Student: A tryptophan sits midway along a strand of the target, a GIY-YIG domain-containing protein from Photobacterium. How does our nanobody meet it?

The target sequence: MSEQQSDLESSESSLNTEKLWYVYLIRTRSNSLYCGVTVDVERRFKQHQTGKQGAKSLKGKGPLTLAWSECIGNKRQAMQIEYRIKRLVKAKKEALIQGKWQVTSLLDSI

The starting nanobody: EVQLVESGGGVVQPGGSLRLSCVASRITVSLSSYAWYRQTPGNQRDWLATILPDGSTSYADSVKGRFTVSRDNAKNTVYLQMNSLRPEDTALYYCRDVSFGYWGQGTLVTVSS

Co-folded model of the target and the binder:
């Protein structure tokens, strides 16, 4: 049975072989921005906040704020977007967070 | 399960005003950035306005001076005040939690005589 009320991940089938990947930006106490990818933004952000399973570069830099996230597609696409976002100057990342430009413009140029 | 519910859409004459509401459940609006978008058939969603957790706001040039985004933390609600409405403002309007990537279902605004 492909539909269960408690957990969609446990009922995966050949029709659901690919999960959707997100790119996200986290803001630190010092106002720096961290970029990552995940299938589950809420869970990953909580891991970063609690420290043990989060990125080493974010350790001790709380309080953290989840500034932005977007559904991209497959893992390869998300990692390509992550790479491009990481190379942007901070003003460009801030403009992305504000909505002044859309991350899909990076997909069009790939 | 997080839900964003937009309301306040409707039919209004050119020059009129509407106030859209976005009520959030299971999340706290003051902890996320919120944005408003609109979409016409066959087109991408257009960004309109954003309010950050610190209360600062930004606007697309097409709505600057006519639309205002605001937040009422006690009601866990984000608003879009739309003034001086034009026929080209006719669209389906969406609220988005920018931080976690949640979208509402949309509320229809029709500006016509």
């Amino acid at each position: 049975m492909s539909e269960q009320q408690s957990d969609l991940e446990s009922s995966e089938s050949s029709l659901n072989t690919e999960k959707l990947w997100y790119v996200y930006l986290i803001r630190t106490r010092s106002n720096s921005l961290y970029c990552g990818v995940t299938v589950d933004v809420e869970r990953r952000f909580k891991q970063h906040q609690t420290g043990k399973q989060g990125a080493k570069s974010l350790k001790g830099k709380g309080p953290l704020t989840l500034a932005w996230s977007e559904c991209i597609g497959n893992k390869r696409q998300a990692m390509q977007i992550e790479y491009r976002i990481k190379r942007l100057v901070k003003a460009k990342k801030e403009a992305l967070i504000q909505g002044k430009w859309q991350v899909t413009s990076l997909l069009d140029s790939i | 399960e997080v839900q964003l519910v937009e309301s306040g859409g409707g039919v209004v004459q050119p020059g009129g005003s509407l106030r859209l509401s976005c009520v959030a459940s299971r999340i706290t609006v003051s902890l996320s950035s919120y944005a408003w978008y609109r979409q016409t058939p066959g087109n991408q969603r257009d960004w309109l306005a954003t309010i950050l957790p610190d209360g600062s706001t930004s606007y697309a040039d097409s709505v600057k001076g006519r639309f205002t985004v605001s937040r009422d933390n006690a009601k866990n609600t984000v608003y879009l005040q739309m003034n001086s409405l034009r026929p080209e403002d006719t669209a389906l309007y969406y609220c988005r939690d920018v931080s976690f990537g949640y979208w509402g279902q949309g509320t229809l605004v029709t500006v016509s005589s």

Tutor: All structures and binding effects here are computed, not measured, and numbering is sequential along each chain. The binder's CDR3 runs beside that strand, with Val98 against target Trp68, while its Trp47 and Thr50 meet target Gln98.

Student: Take Ser33 to Arg, Thr50 to Leu and Arg96 to Glu. Ser33 grazes target Ala67, Thr50 hydrogen-bonds to target Gln98's backbone, and Arg96 bonds to target Ser69 and salt-bridges target Glu70. Does this candidate outperform the start?

Tutor: No, it is predicted to underperform badly. No reliable pose emerges. Charge reversal beside target Glu70 is a suspect, but three mutations share the blame.

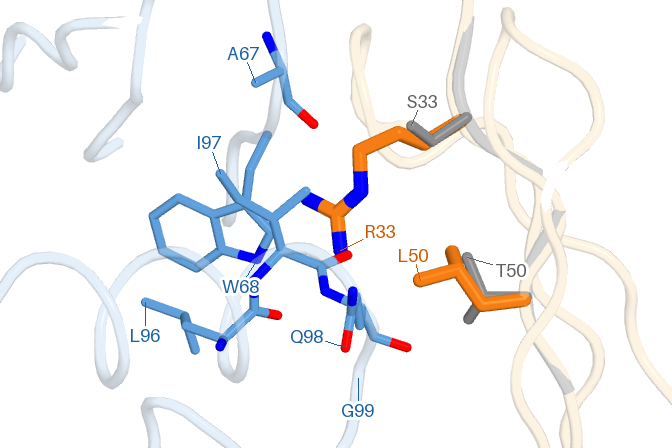
Ser33 to Arg and Thr50 to Leu, overlaid on the earlier pose near target Ala67 and Gln98, with old side chains gray, new ones orange and target residues blue. Only one of the repeated predictions is pictured each time, with dashes for its possible hydrogen bonds; the description keeps to bonds found in a majority of the models.

Student: Ser56 in CDR2 has no lasting contact. Would swapping it for Tyr improve our hit?

Tutor: Yes, a predicted improvement, and this becomes the working design. Tyr56 rests against target Gln98 and hydrogen-bonds to target Lys100, probably because it reaches where serine cannot. The binder's Ser58 also takes over from Trp47 in bonding to that glutamine's backbone.

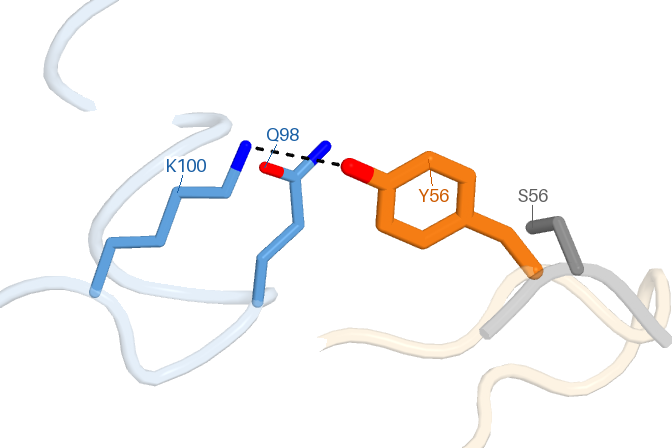
Ser56 to Tyr, with target Gln98 and Lys100.

Student: Ser99 in CDR3 hydrogen-bonds to target Leu66's backbone and to target Ser69. Ser99 to Asp: good idea or bad?

Tutor: Bad; predicted binding drops sharply, with no dependable pose. Aspartate probably puts a negative charge against a backbone carbonyl, where serine could donate a hydrogen bond.

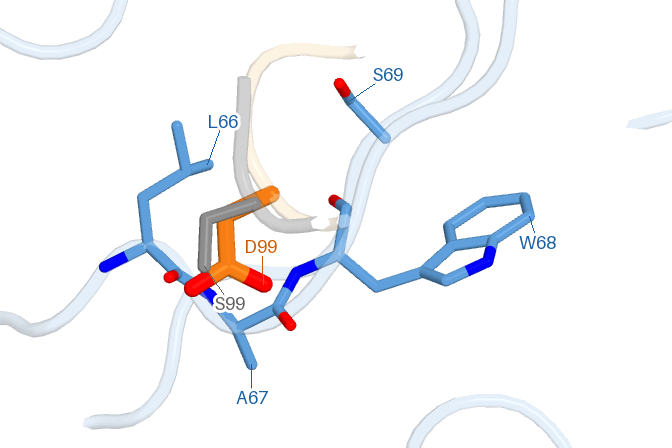
Ser99 to Asp, overlaid on the earlier pose beside target Leu66 through Ser69.

Student: Consider Val29 to Phe, Ser33 to Asn and Gly101 to Ser. Val29 has no steady contact, Ser33 brushes target Ala67 and Ile97, and Gly101 brushes target Ser69. Does this beat the working design?

Tutor: Yes, it is predicted to, and all three carry forward. Asn33 bonds to target Ala67's backbone. Ser101 lies against target Tyr22 and hydrogen-bonds to target Ser69 and Glu70, while Phe29 makes no steady contact. The binder's Arg26 gains a salt bridge to target Glu42. Small polar groups plausibly suit the strand's exposed backbone, though no single mutation can claim the gain.

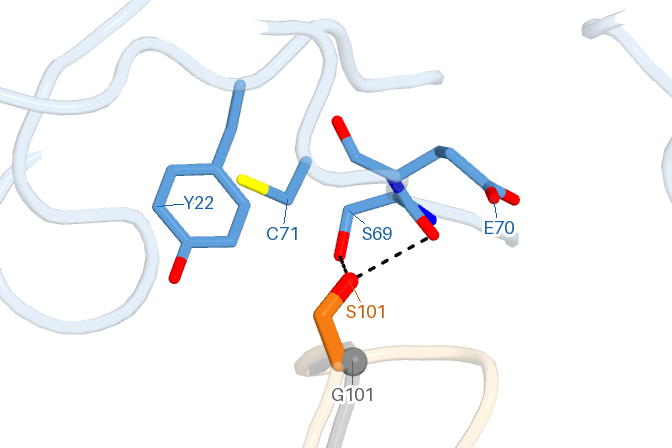
Gly101 to Ser, with target Tyr22, Ser69 and Glu70.

Student: Ser101 now has that hydrogen-bond network. Would Ser101 to Pro be an improvement?

Tutor: No, a large predicted setback. Proline still touches target Tyr22, but the hydrogen bonds vanish, presumably because it has neither a hydroxyl nor a backbone NH.

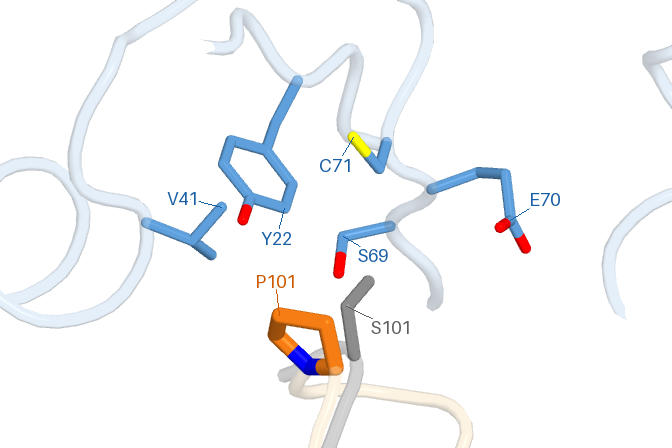
Ser101 to Pro, with target Tyr22, Ser69 and Glu70.

Student: Back to Ser99, bonded to target Leu66 and Ser69. Is Ser99 to Leu a good idea?

Tutor: A bad one; modelled affinity falls steeply. Leucine touches target Leu66 and Ala67 and still bonds to target Ser69, but the bond to Leu66 goes, as do contacts made by the binder's Asn33 and Tyr56. With aspartate also faring poorly, the position seems to need a small, neutral hydrogen-bond donor.

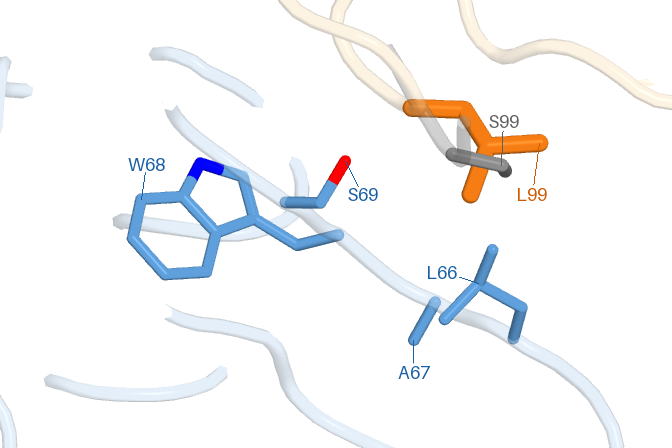
Ser99 to Leu, with target Leu66, Ala67 and Ser69.

Student: Take Leu31 to Ile, Val98 to Ile and Ser101 to Gly. Leu31 grazes target Leu66, Val98 meets target Trp68 and Ser69, and Ser101 bonds to target Ser69 and Glu70. Does this candidate outperform the working design?

Tutor: No, it falls far short in the predictions. Ile98 keeps valine's contacts, Ile31 has no steady partner, and Gly101 only skims the strand. The binder's Tyr56 and Ser58 lose their contacts too. Removing the serine hydroxyl is a plausible cause, but it is not isolated here.

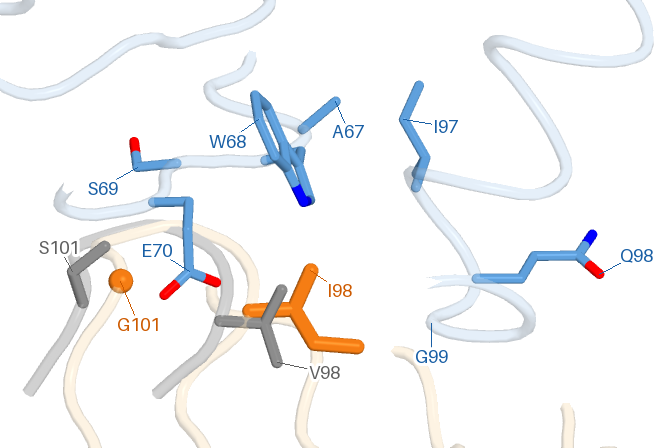
Val98 to Ile and Ser101 to Gly, with target Trp68, Ser69 and Glu70.

Student: Phe100 nestles against target Glu42, Phe45 and Leu66. Would Phe100 to Leu improve our hit?

Tutor: No, a major computed setback. Leucine keeps the first and last of those contacts but misses target Phe45, and the binder's Ser101 and Tyr102 lose hydrogen bonds. The broad ring probably fills this patch better and steadies its neighbours.

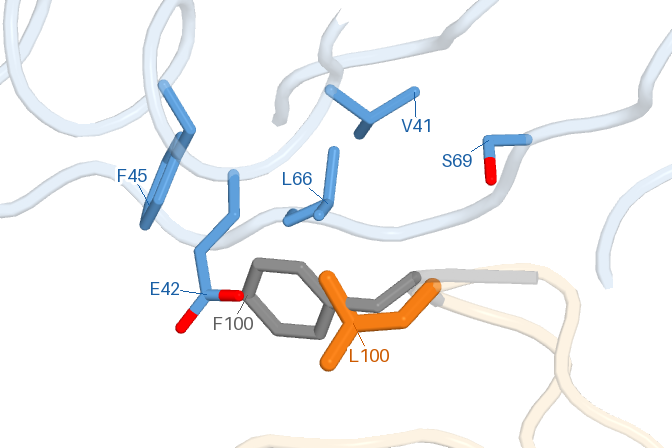
Phe100 to Leu, with target Glu42, Phe45 and Leu66.

Student: Arg26 salt-bridges target Glu42, Thr50 leans on target Gln98, and Leu52 brushes target Ile97 and Gln98. Arg26 to His, Thr50 to Leu and Leu52 to Asn: good or bad?

Tutor: Bad; predicted binding drops. His26 trades the salt bridge for a hydrogen bond, Leu50 still touches target Gln98, and Asn52 has no steady contact. The binder's Tyr56 and Ser101 also lose hydrogen bonds. Weaker charge pairing may contribute, but the mutations cannot be separated.

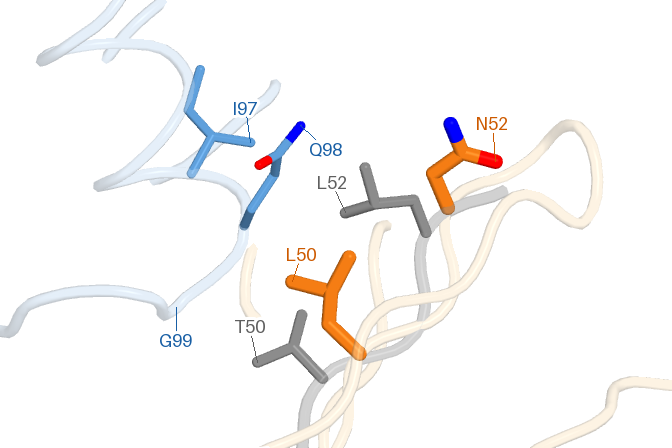
Thr50 to Leu and Leu52 to Asn, with target Ile97 and Gln98.

Student: Ser58 hydrogen-bonds to target Gln98's backbone. Does Ser58 to Leu outperform the working design?

Tutor: No, it is expected to do far worse. Leucine presses against that glutamine, while the binder's Tyr56 loses both its contacts. The added bulk may crowd out the tyrosine.

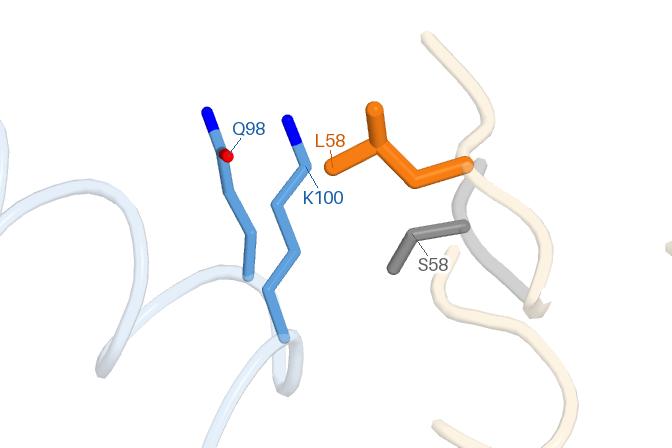
Ser58 to Leu, with target Gln98 and Lys100.

Student: Arg96 bonds to target Ser69's backbone and pairs with target Glu70. Would Arg96 to Glu alone be an improvement?

Tutor: No, a severe predicted setback. Both interactions disappear, and the new glutamate sits near target Glu70, so attraction probably turns into repulsion.

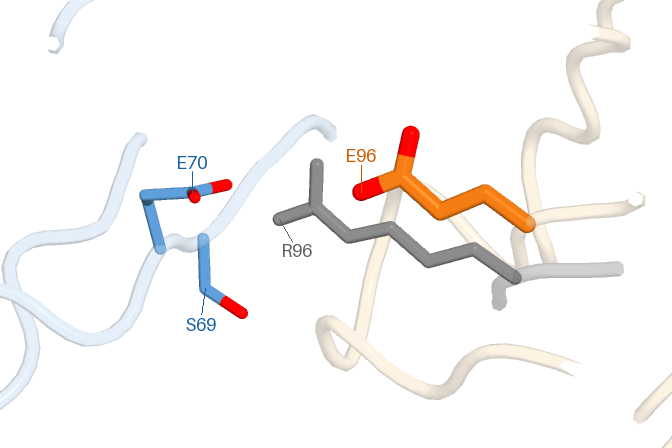
Arg96 to Glu, with target Ser69 and Glu70.

Student: With the same two contacts at stake, is uncharged Arg96 to Pro good or bad?

Tutor: Bad; predicted binding falls heavily, and no trustworthy pose remains. Proline cannot supply either interaction and may distort the base of CDR3. Both replacements suggest that the long, positive side chain matters.

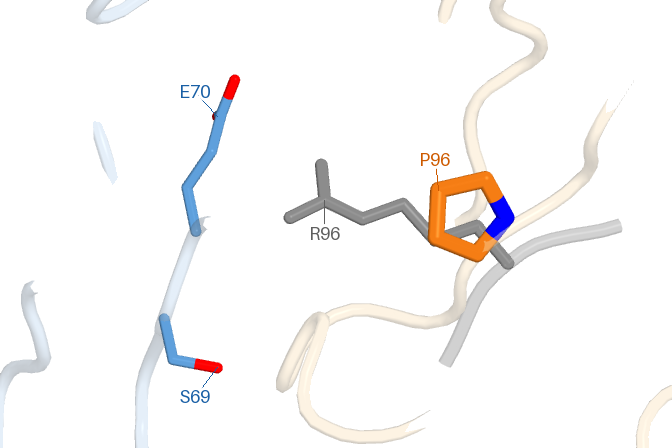
Arg96 to Pro, overlaid on the earlier pose near target Ser69 and Glu70.

Student: Pro53 in CDR2 has no steady partner. Does Pro53 to Ile outperform the working design?

Tutor: Yes, it is predicted to, and we keep it. Ile53 settles against target Thr65, and the binder's Ser99 gains a backbone-to-backbone bond with target Ser69. The branched side chain likely adds nonpolar contact, and losing proline may let the loop adjust.

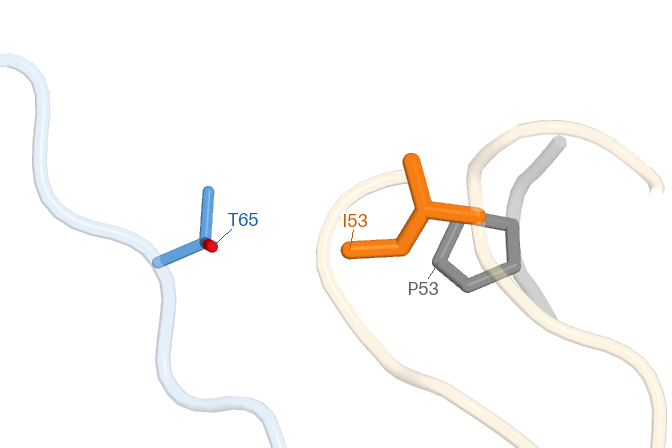
Pro53 to Ile, with target Thr65.

Student: Thr57 also lacks a steady contact. Would Thr57 to Leu improve our hit?

Tutor: No, the predicted change is lateral, so threonine stays. Leucine finds no partner either, which probably explains the indifference.

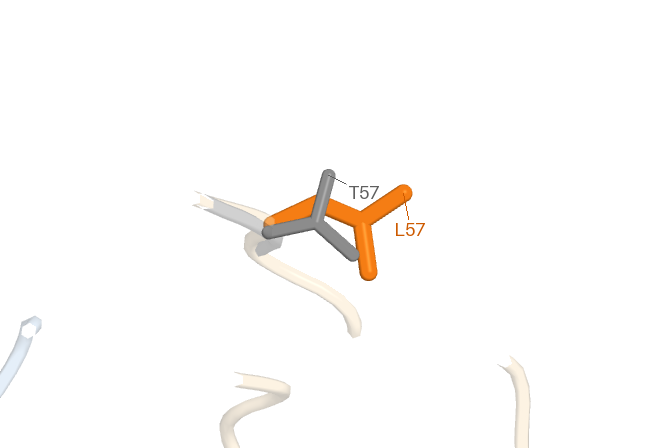
Thr57 to Leu, with no target residue close enough to draw.

Student: Ser58 still bonds to target Gln98's backbone. Ser58 to Gly: good idea or bad?

Tutor: Neither; predicted binding holds steady, and serine stays. The bond disappears, while the binder's Leu52 gains contact with target Ile97. This suggests leucine's trouble at position 58 is its bulk more than the missing hydroxyl.

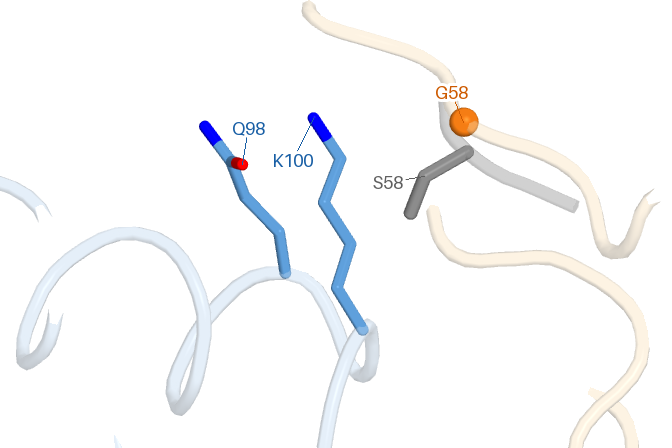
Ser58 to Gly, with target Gln98 and Lys100.

Student: Tyr102 lies against target Glu42 and hydrogen-bonds to it. Does Tyr102 to Gln outperform the working design?

Tutor: No, they are predicted to perform alike, so tyrosine stays. Glutamine makes no steady contact, and the binder's Phe100 slips off target Phe45. The contacts do not explain why this costs so little, and that ring contact alone may not account for leucine's poor showing at position 100.

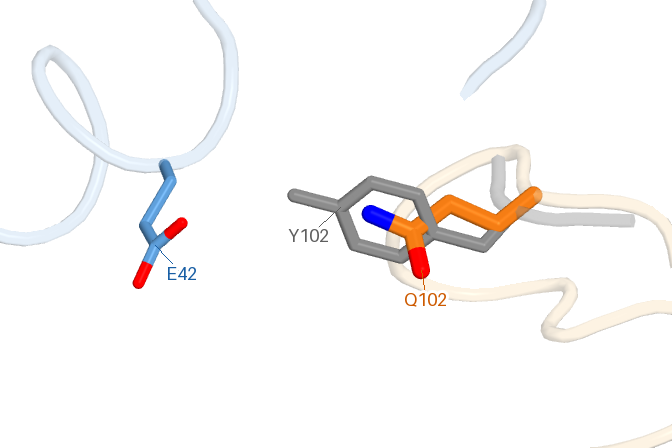
Tyr102 to Gln, with target Glu42.

Student: Consider Thr50 to Ser, Ser99 to Trp and Phe100 to Trp. Thr50 bonds to target Gln98, Ser99 to target Leu66 and Ser69, and Phe100 touches target Glu42, Phe45 and Leu66. Would this be an improvement?

Tutor: No, a large predicted setback, with no convincing pose. Two adjacent tryptophans may overfill the space beside the strand, though none of the three mutations is isolated.

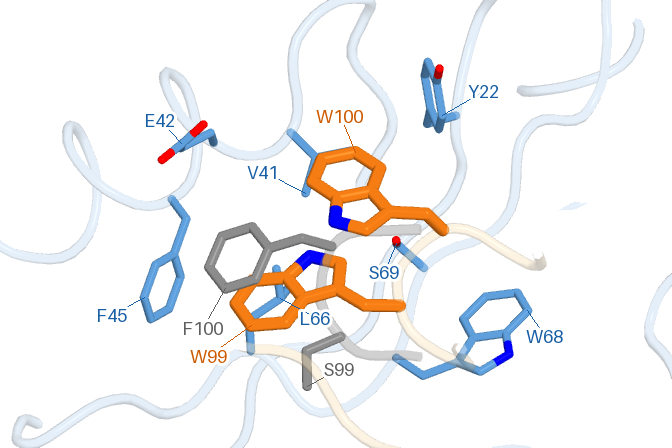
Ser99 to Trp and Phe100 to Trp, overlaid on the earlier pose near target Phe45, Leu66 and Ser69.

Student: Which design comes out best overall?

Tutor: The one combining Val29 to Phe, Ser33 to Asn, Pro53 to Ile, Ser56 to Tyr and Gly101 to Ser. It is predicted to bind far better than the start, with a confidently modelled interface.

Its sequence: EVQLVESGGGVVQPGGSLRLSCVASRITFSLSNYAWYRQTPGNQRDWLATILIDGYTSYADSVKGRFTVSRDNAKNTVYLQMNSLRPEDTALYYCRDVSFSYWGQGTLVTVSS

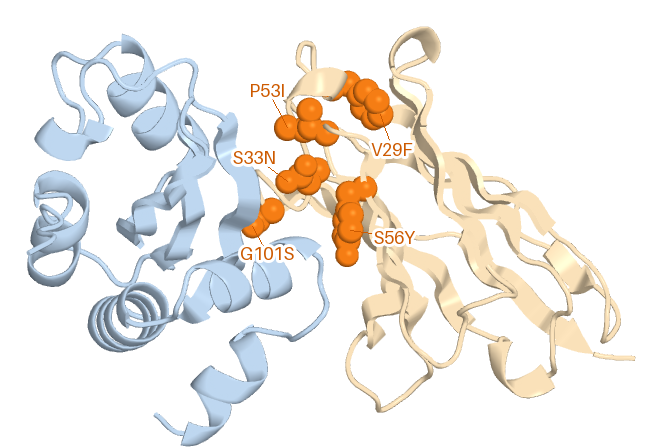
The final complex, with the target pale blue, the binder pale orange and side chains that differ from the start as orange spheres.

Student: So what does this target want from a binder?

Tutor: The predictions favor a CDR3 fitted closely to the target strand from Leu66 to Glu70. On the binder, that means positively charged Arg96 facing target Glu70, small hydrogen-bonding serines at 99 and 101, and aromatic Phe100 by target Glu42, Phe45 and Leu66. Val98 pairs its backbone with the strand and covers target Trp68.

In CDR2, they favor Tyr56 reaching target Gln98 and Lys100, nonpolar Ile53 against target Thr65, and a small residue at 58. The binder's Asn33 and Arg26 add polar contacts whose separate worth is unknown, while its positions 57 and 102 tolerate the mutations tried. The things to avoid on the binder are negative charge at 96 or 99, proline at 96 or 101, bulk at 58 or 99, and leucine in place of the ring at 100.